# A helical minibinder against hydroxyacylglutathione hydrolase

The target was hydroxyacylglutathione hydrolase from Paenibacillaceae.

Target sequence: MVLSLSEENRSGPYAGYEVIPLRVTWRHYINYSYLIIDRATGQAAVVDPAWEPETILAELDRQGAVLTSILLTHAHHDHVNLVGDLCSRFTGLAVYMMGRECDFYGFSAPGLHRLEDEDTLWIGATPVRCYLTPGHSAGGACYLLPDSLFSGDTIFIEGCGMCAGAGSDPDQLYHSVKRMQRLVPDDVRVYPGHSYGARPGQTMRYLKENNIYFQIESQEHFVRFRMRKNQTNLLSFK

Starting binder: MSEAEELKKMIKLVDEFQKKGDELLFAIIDFRANNPGPELSKEINRKMQEAIIDMHLPADDILEKLEEKLEEEEEEEE

Modelled complex:
């Protein structure tokens, strides 16, 4: 069978799994949840399930996929608010979050697996490398697959997460962003928790040219720019 | 115009300058989202991003100093 590849808002050219972005909303909140479906087994994970349980369930049904795990990038409410519902509907779900995030925010869930930096987990036959990326939150995570990065609120296509709440730290965010910028290959597609207008799934190469925070090499300048006054579009997600 | 009024005018202008910088950043973001091809040269794109960074960093410092000076002037009027 000849594999057909699409570069826009789809999983990359790697044929082992599929990524399905789900734009989910509640009132003025706008998030991206994602389904990751392992082609070899039909096992699925959901990343940051929020707001619209029927949207997630309908897509699982359409794909004929079996939900086996939940991957959480961080503990903020708009990234975790369907964990309880999904755990009540599907027995034996594995729920993943960085242990540091769990500890700082007191997060718990049935079937919780506490991750550490550079852990590997599996969605069927699909490997996921888990990176501790603090800064937007105390112990956020980025999940790296063969050609996909699920960055939560550490890295957006257009910028990076704000540092406003308990557990945030713009110096840690600098190090987390620069680590991912160095580590993640150019052709990996980035799937953030929010968008300021770009479709999820832009390449790391695109971010290296177009993400203004990627242009700032000095830690001092990065932190000052992140924390600058008069950010009138800070919450203007699309 | 009193010194306090002049300070308030400058504070307002620096504040508006920073807001315009943020508006420009998000206008560029919107332009890229609506025009996915290479509509701007890499050099122009780089220069615009540098300009936005370079305007915001000193403006925060200026605003803080002006606000401190205004507080001093208003306390002196007692």
């Amino acid at each position: 069978m000849v594999l057909s590849l699409s570069e826009e808002n789809r999983s990359g050219p790697y044929a082992g799994y599929e990524v399905i972005p789900l734009r989910v909303t509640w009132r003025h909140y706008i998030n991206y949840s994602y389904l990751i479906i392992d082609r070899a087994t039909g096992q699925a994970a959901v990343v940051d399930p929020a707001w619209e349980p029927e949207t997630i369930l309908a897509e699982l049904d359409r794909q004929g996929a079996v939900l086996t795990s939940i991957l959480l990038t961080h503990a903020h409410h708009d990234h975790v608010n369907l964990v309880g519902d999904l755990c009540s509907r599907f027995t034996g779900l594995a729920v993943y979050m960085m242990g540091r995030e769990c500890d700082f925010y007191g997060f718990s869930a049935p079937g919780l697996h506490r991750l550490e930096d550079e852990d590997t987990l599996w969605i069927g036959a699909t490997p996921v490398r888990c990176y501790l990326t603090p800064g937007h939150s105390a112990g956020g995570a980025c999940y790296l697959l063969p050609d996909s990065l699920f960055s939560g609120d550490t890295i957006f296509i257009e910028g990076c997460g704000m540092c406003a709440g308990a557990g945030s730290d713009p110096d840690q965010l600098y190090h987390s962003v620069k680590r991912m910028q160095r580590l993640v290959p150019d052709d990996v597609r980035v799937y953030p928790g929010h968008s300021y207008g770009a479709r999820p799934g832009q390449t790391m190469r695109y971010l290296k040219e177009n993400n203004i925070y990627f242009q700032i090499e000095s830690q001092e300048h990065f932190v000052r720019f992140r924390m600058r006054k008069n950010q009138t579009n800070l919450l203007s997600f699309k | 115009m009193s010194e306090a009024e002049e300070l308030k005018k400058m504070i307002k202008l620096v504040d508006e300058f920073q807001k315009k910088g943020d508006e420009l950043l998000f206008a560029i973001i919107d332009f890229r989202a609506n025009n996915p091809g290479p509509e701007l040269s890499k050099e122009i794109n780089r220069k615009m991003q540098e300009a936005i960074i370079d305007m915001h960093l000193p403006a925060d410092d200026i605003l803080e100093k002006l606000e401190e000076k205004l507080e001093e002037e208003e306390e002196e009027e007692e």

All structures were predicted, and every outcome was inferred from them rather than measured.

## Helix 2 and the surface around Ile212

The first design combined Q49L and H56Q. The binder's Gln49 had hydrogen-bonded to the target backbone at Glu209 and Ile212 and rested on Ile212 and Gln215, while its His56 lay against the target's Phe225 and Arg228. When these changes were introduced, predicted binding improved, and this design became the parent. Leu49 packed on Asn210 and Ile212, and Gln56 kept the histidine's partners. Leucine may have suited the nonpolar Ile212 well enough to outweigh the lost hydrogen bonds, although neither change was tested alone.

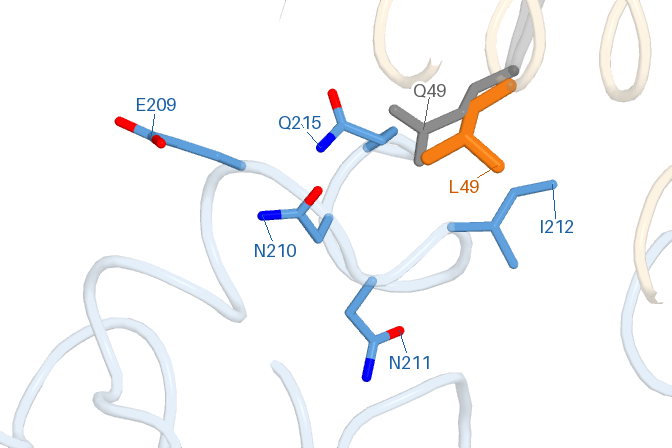
Q49L near the target's Glu209, Asn210, Ile212 and Gln215, with the old side chain gray, the new one orange and target residues blue. Here and below, any dashes link polar atoms that lie close in one sampled model; a bond that most other predictions lack is treated as absent in the text.

## The loop from Arg228 to Asn233

K19R and D22S altered helix 1. Lys19 had touched the target's Asn230. Asp22 had formed a salt bridge with Arg228, packed on Gln231 and hydrogen-bonded to Thr232 and Asn233, including their backbones. The modelled interface was likely worse than the parent's. Arg19 added a hydrogen bond to Asn230, but Ser22 kept only one, to Arg228. A short, neutral serine probably could not replace the carboxylate's network.

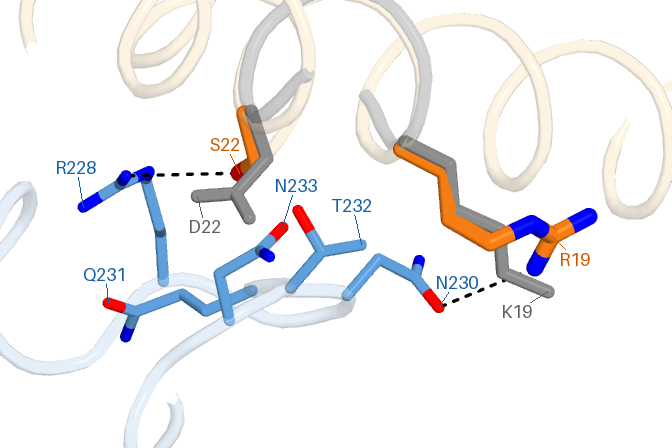
D22S and K19R beside the target's loop from Arg228 to Asn233.

Next came K42R and D60H in helix 2. Lys42 had paired with the target's Glu209, and Asp60 had packed on Arg228 and hydrogen-bonded to the Lys229 backbone. For this pair, binding was expected to fall. Arg42 preserved the salt bridge, whereas His60 lay against Arg224 and Arg228 without the backbone bond. Removing an acid from such positive surroundings was the likelier cost.

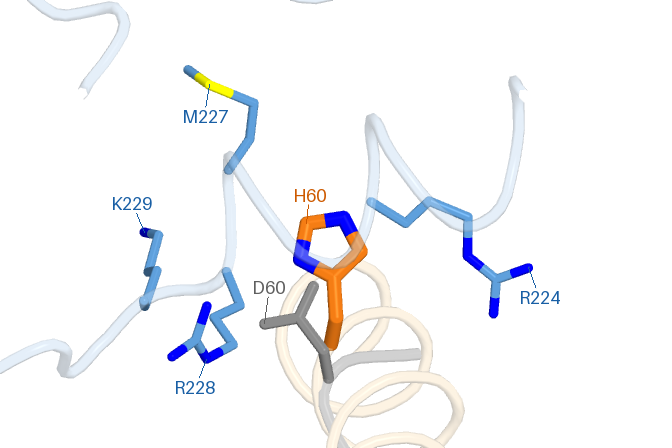
D60H among the target's Arg224, Arg228 and Lys229.

## The middle and end of helix 2

L49I and E67D changed a leucine that packed on the target's Asn210 and Ile212 and a glutamate that paired with Lys229. They rendered the binder far less potent in the prediction. Ile49 touched Ile212 and Gln215, and the shorter Asp67 scarcely reached Lys229. The binder's Arg32 and Asn45 each lost a hydrogen bond to Asn210, and Ile52 left Ile212. Isoleucine's branching near the backbone may have disturbed the fit, but the missing salt bridge could also have mattered.

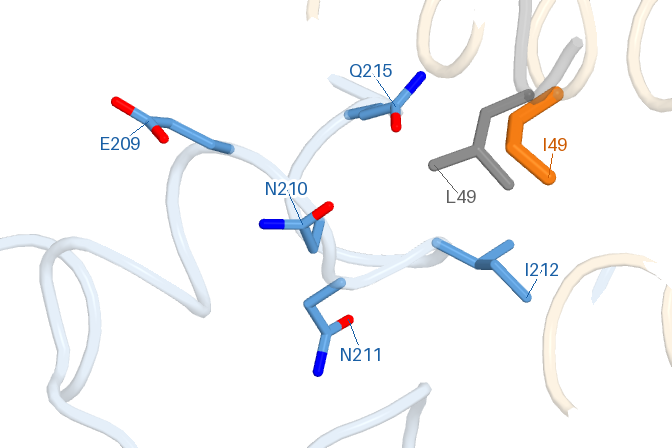
L49I beside the target's Asn210, Ile212 and Gln215.

## Asn230 and the margins of the interface

The next design carried D15S, K19R and R46K. Asp15 had hydrogen-bonded to and packed on the target's Asn230, Lys19 had touched the same residue, and Arg46 had no steady partner. With these changes introduced, computed binding improved, and this design became the new parent. Ser15 kept a hydrogen bond to Asn230, while Arg19 added another and reached Thr232. Lys46 only grazed Gln215, which Leu49 now touched. The arginine's extra contacts plausibly helped, though no design isolated them. Its presence here also pointed to D22S as the cause of the earlier decline.

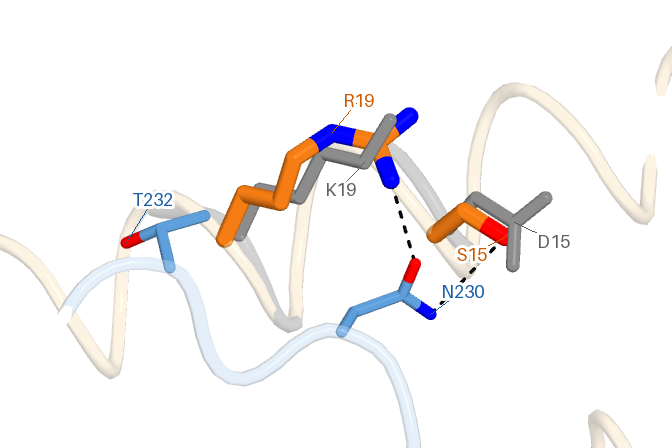
K19R and D15S near the target's Asn230 and Thr232.

N34D and D54A replaced two residues with no steady hold on the target. The predicted interface was likely about equal to the parent's, and the parent was kept. Neither new residue found a partner, which probably explained the indifference.

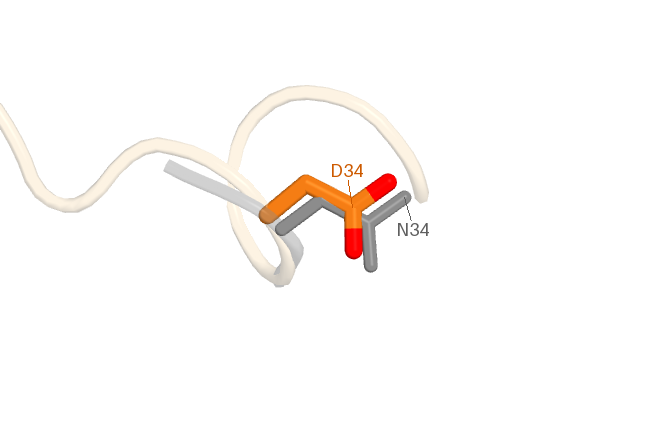
N34D, with no target residue close enough to be drawn.

Q18E, I52V and L63H were tested together. Gln18 had hydrogen-bonded to and packed on the target's Asn230, Ile52 had lain on Ile212 and Phe225, and Leu63 had touched Lys229. For this combination, binding was expected to fall. Glu18 kept the hydrogen bond without the packing, and Val52 and His63 retained their partners. Elsewhere, the binder's Arg32 loosened its grip on Asn210, and Asp60 lost its bond to the Lys229 backbone. Several small losses may have added up.

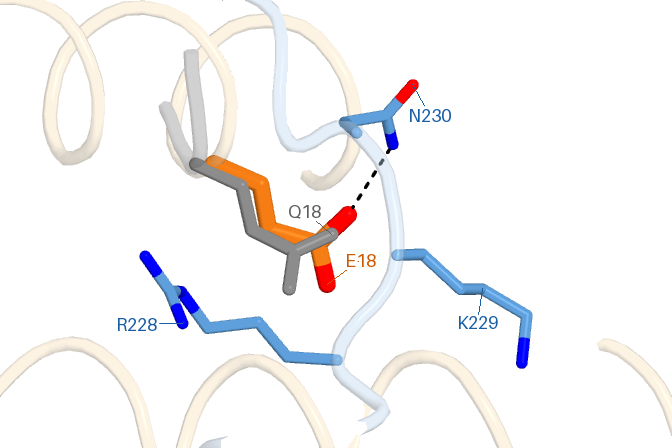
Q18E near the target's Arg228, Lys229 and Asn230.

## Packing along both helices

Q18W, L49W and D61F introduced aromatic rings. Gln18 had engaged the target's Asn230, Leu49 had packed on Asn210, Ile212 and Gln215, and Asp61 had only brushed Arg224. These changes made the binder far less potent in the prediction. Trp18 lay on Arg228 and Asn230, Trp49 added a hydrogen bond to the Glu209 backbone, and Phe61 packed on Arg224. However, positions 15, 18 and 19 all lost their hydrogen bonds to Asn230, and the binder's Glu39 came near the like-charged Glu209. The bulky rings probably gained contact at the expense of polar fit.

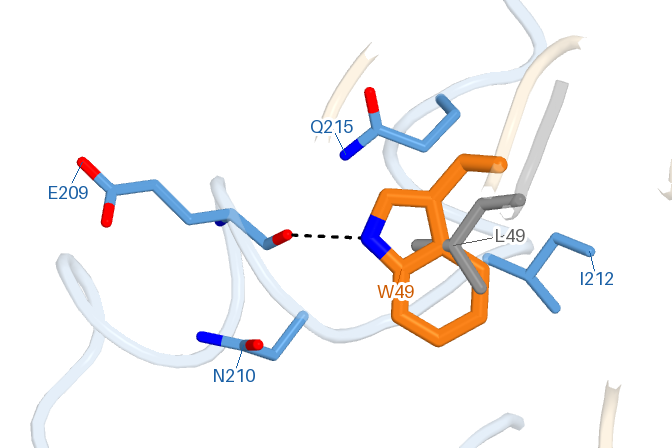
L49W against the target's Glu209, Asn210, Ile212 and Gln215.

I29Y and L57Q changed one nonpolar residue in each helix. Ile29 had packed on the target's Glu158 and Tyr196, and Leu57 on His221, Arg224 and Phe225. When both were introduced, predicted binding declined sharply. Tyr29 kept its partners and hydrogen-bonded to the Glu158 backbone, but Gln57 touched only Arg224. The binder's Leu25 also left Ile212, and Asp22 lost a bond to Thr232. Glutamine likely covered the target's rings poorly, and tyrosine may have displaced helix 1.

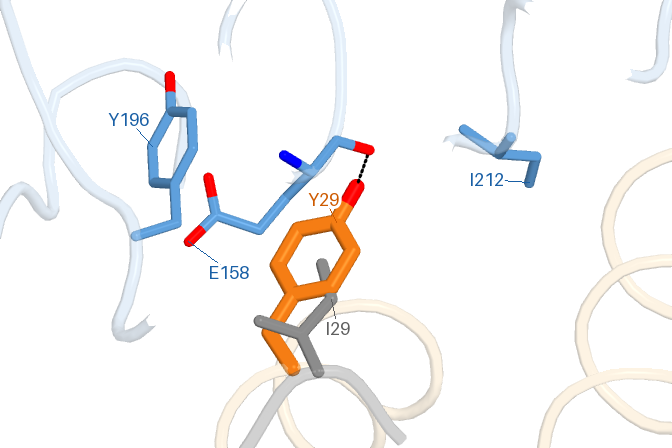
I29Y beside the target's Glu158, Tyr196 and Ile212.

## Asn233 and the outer positions

E6Q, E23D and A51F all altered residues without steady target contacts. The modelled interface was likely on a par with the parent's, so the changes were not carried forward. Gln6 and Phe51 stayed clear of the target, while Asp23 gained a hydrogen bond to Asn233. That bond may have been too exposed to matter, or offset as the binder's Lys42 and Leu49 lost some packing.

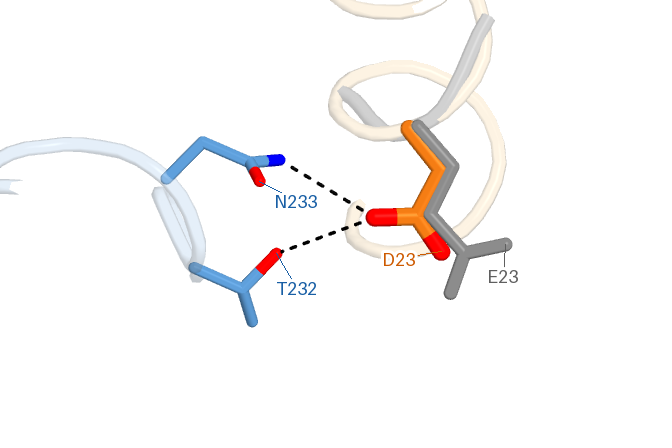
E23D near the target's Thr232 and Asn233.

## Arg224, Phe225 and their neighbors

Q18E returned, this time with D60G. Gln18 had bonded to and packed on the target's Asn230. In this parent, Asp60 formed a salt bridge with Arg224 alongside its contacts with Arg228 and the Lys229 backbone. For these changes, binding was expected to fall. Glu18 again kept only its hydrogen bond, Gly60 made no steady contact, and the binder's Gln56 left Arg228. Glycine removed a well-placed charge and may have weakened the helix, though Glu18 could have shared the blame.

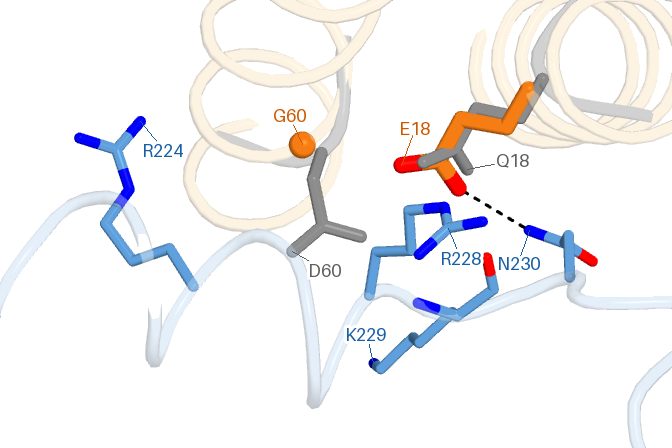
Q18E and D60G near the target's Arg224, Arg228, Lys229 and Asn230.

K46E, I53V and E64S all lay in helix 2. Lys46 had grazed the target's Gln215, Ile53 had packed on Ile212 and Ile216, and Glu64 had paired with Arg224. The changes left the binder less potent in the prediction. Val53 kept both partners and added Phe225, but Ser64 had no salt bridge, and Glu46 sat at the fringe of Glu209 and Gln215. Removing an acid beside an arginine and adding one near a glutamate probably worsened the charge match.

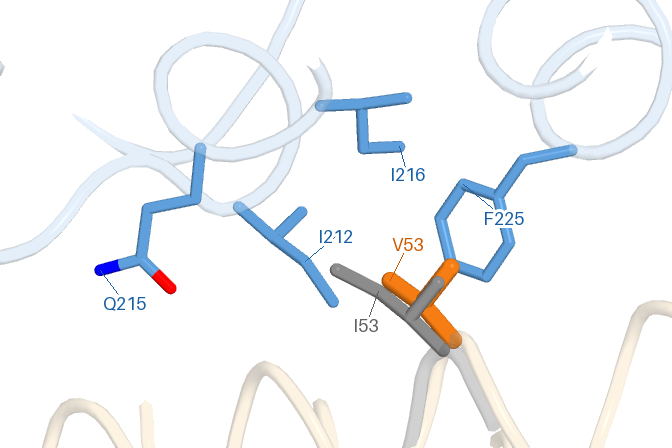
I53V among the target's Ile212, Gln215, Ile216 and Phe225.

I52D, D61S and E64P followed. Ile52 had packed on the target's Ile212 and Phe225, Asp61 had brushed Arg224, and Glu64 had formed a salt bridge with it. With these introduced, computed binding declined steeply. Asp52 touched only Ile212, Ser61 remained marginal, and Pro64 had no steady partner. In helix 1, Ser15 and Asp22 lost hydrogen bonds to the target's loop. A charge on a nonpolar patch and a proline within a helix were both plausible causes.

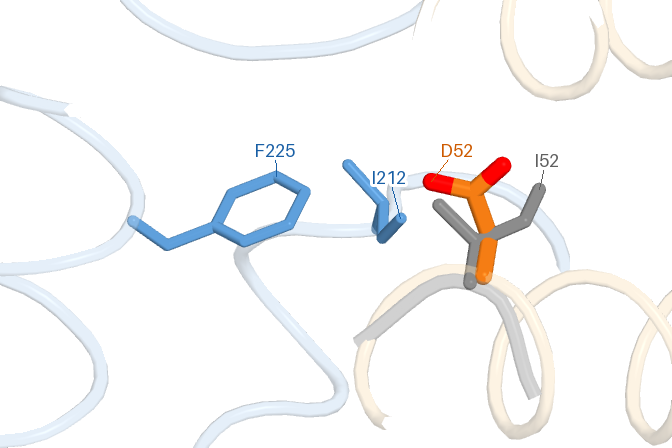
I52D beside the target's Ile212 and Phe225.

## Both helices around Arg228

D22E, Q56L and L57F were combined. Asp22 had held the target's Arg228 and the stretch from Gln231 to Asn233. Gln56 had lain on Phe225 and Arg228, and Leu57 on His221, Arg224 and Phe225. The predicted interface was likely far worse than the parent's. The binder could not be placed with confidence, so no contacts explained the result. Glutamate may have been too long for the loop, or phenylalanine too large for its site.

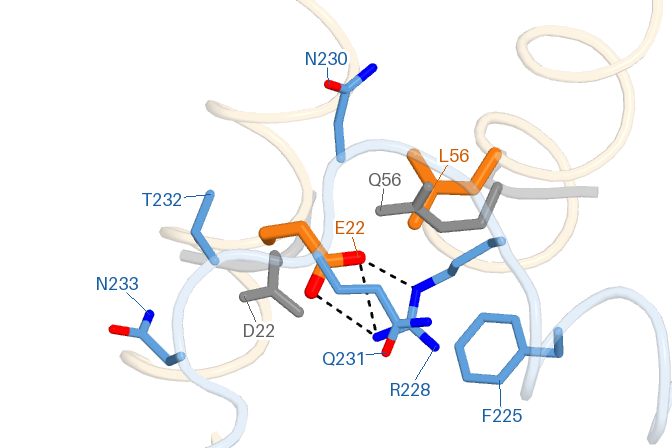
D22E and Q56L near the target's Phe225, Arg228, Thr232 and Asn233.

Another design joined L25Y, R32E and D60K. Leu25 had packed on the target's Ile212, Arg32 had hydrogen-bonded to Asn210, and Asp60 had engaged Arg224, Arg228 and Lys229. For this set, binding was expected to fall markedly. Again no reliable arrangement emerged, leaving the cause uncertain. Lysine would have faced a positive cluster, glutamate could not donate arginine's hydrogen bonds, and tyrosine may have crowded Ile212.

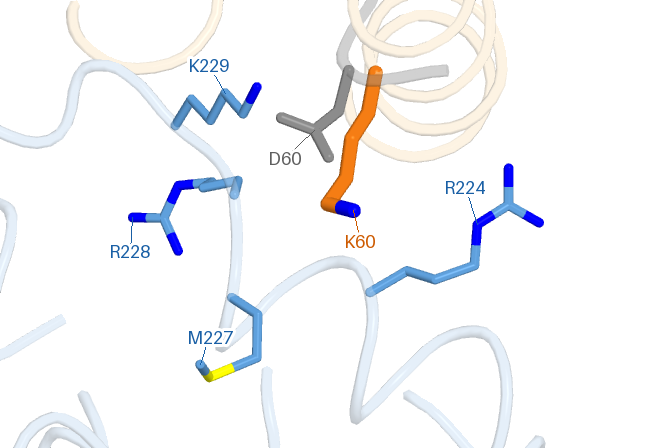
D60K among the target's Arg224, Arg228 and Lys229.

## What the predictions favored

The best design carried D15S, K19R, R46K, Q49L and H56Q. It was predicted to bind far better than the starting binder, with a confidently modelled interface.

Final binder: MSEAEELKKMIKLVSEFQRKGDELLFAIIDFRANNPGPELSKEINKKMLEAIIDMQLPADDILEKLEEKLEEEEEEEE

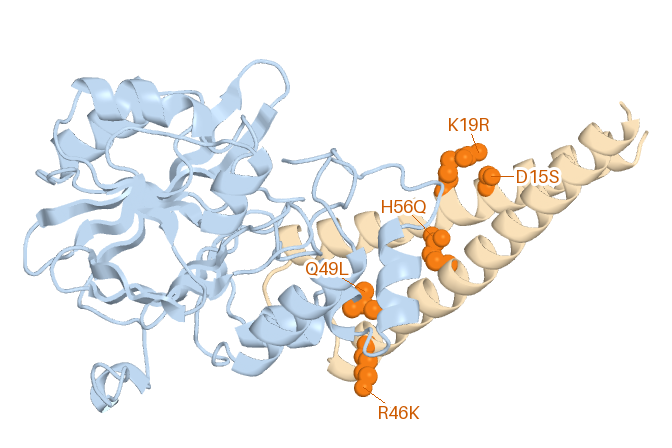
The final complex, with the target pale blue, the binder pale orange and the side chains that differ from the start as orange spheres.

The predictions favored a nonpolar center built from medium-sized side chains. The binder's Leu25, Leu49, Ile52, Ile53 and Leu57 covered the target's Ile212, Ile216 and Phe225, while Phe26 and Ile29 lay against Tyr196.

Around that center, they favored matched charges and hydrogen bonds. The binder's Asp22 fitted the target's loop at Arg228, and Asp60, Glu64 and Glu67 met Arg224 and Lys229. Ser15, Gln18 and Arg19 bonded to Asn230, Arg32 and Asn45 held Asn210, and Lys42 and Asp30 paired with Glu209 and Lys238, respectively.

Designs fared worse in the predictions when they removed or resized the acids facing the target's basic cluster, or put polar, smaller or aromatic residues in place of the central leucines and isoleucines. Because changes came in groups, these preferences remained inferences. Positions 6, 23, 34, 51 and 54 tolerated the substitutions tried, with no clear predicted gain.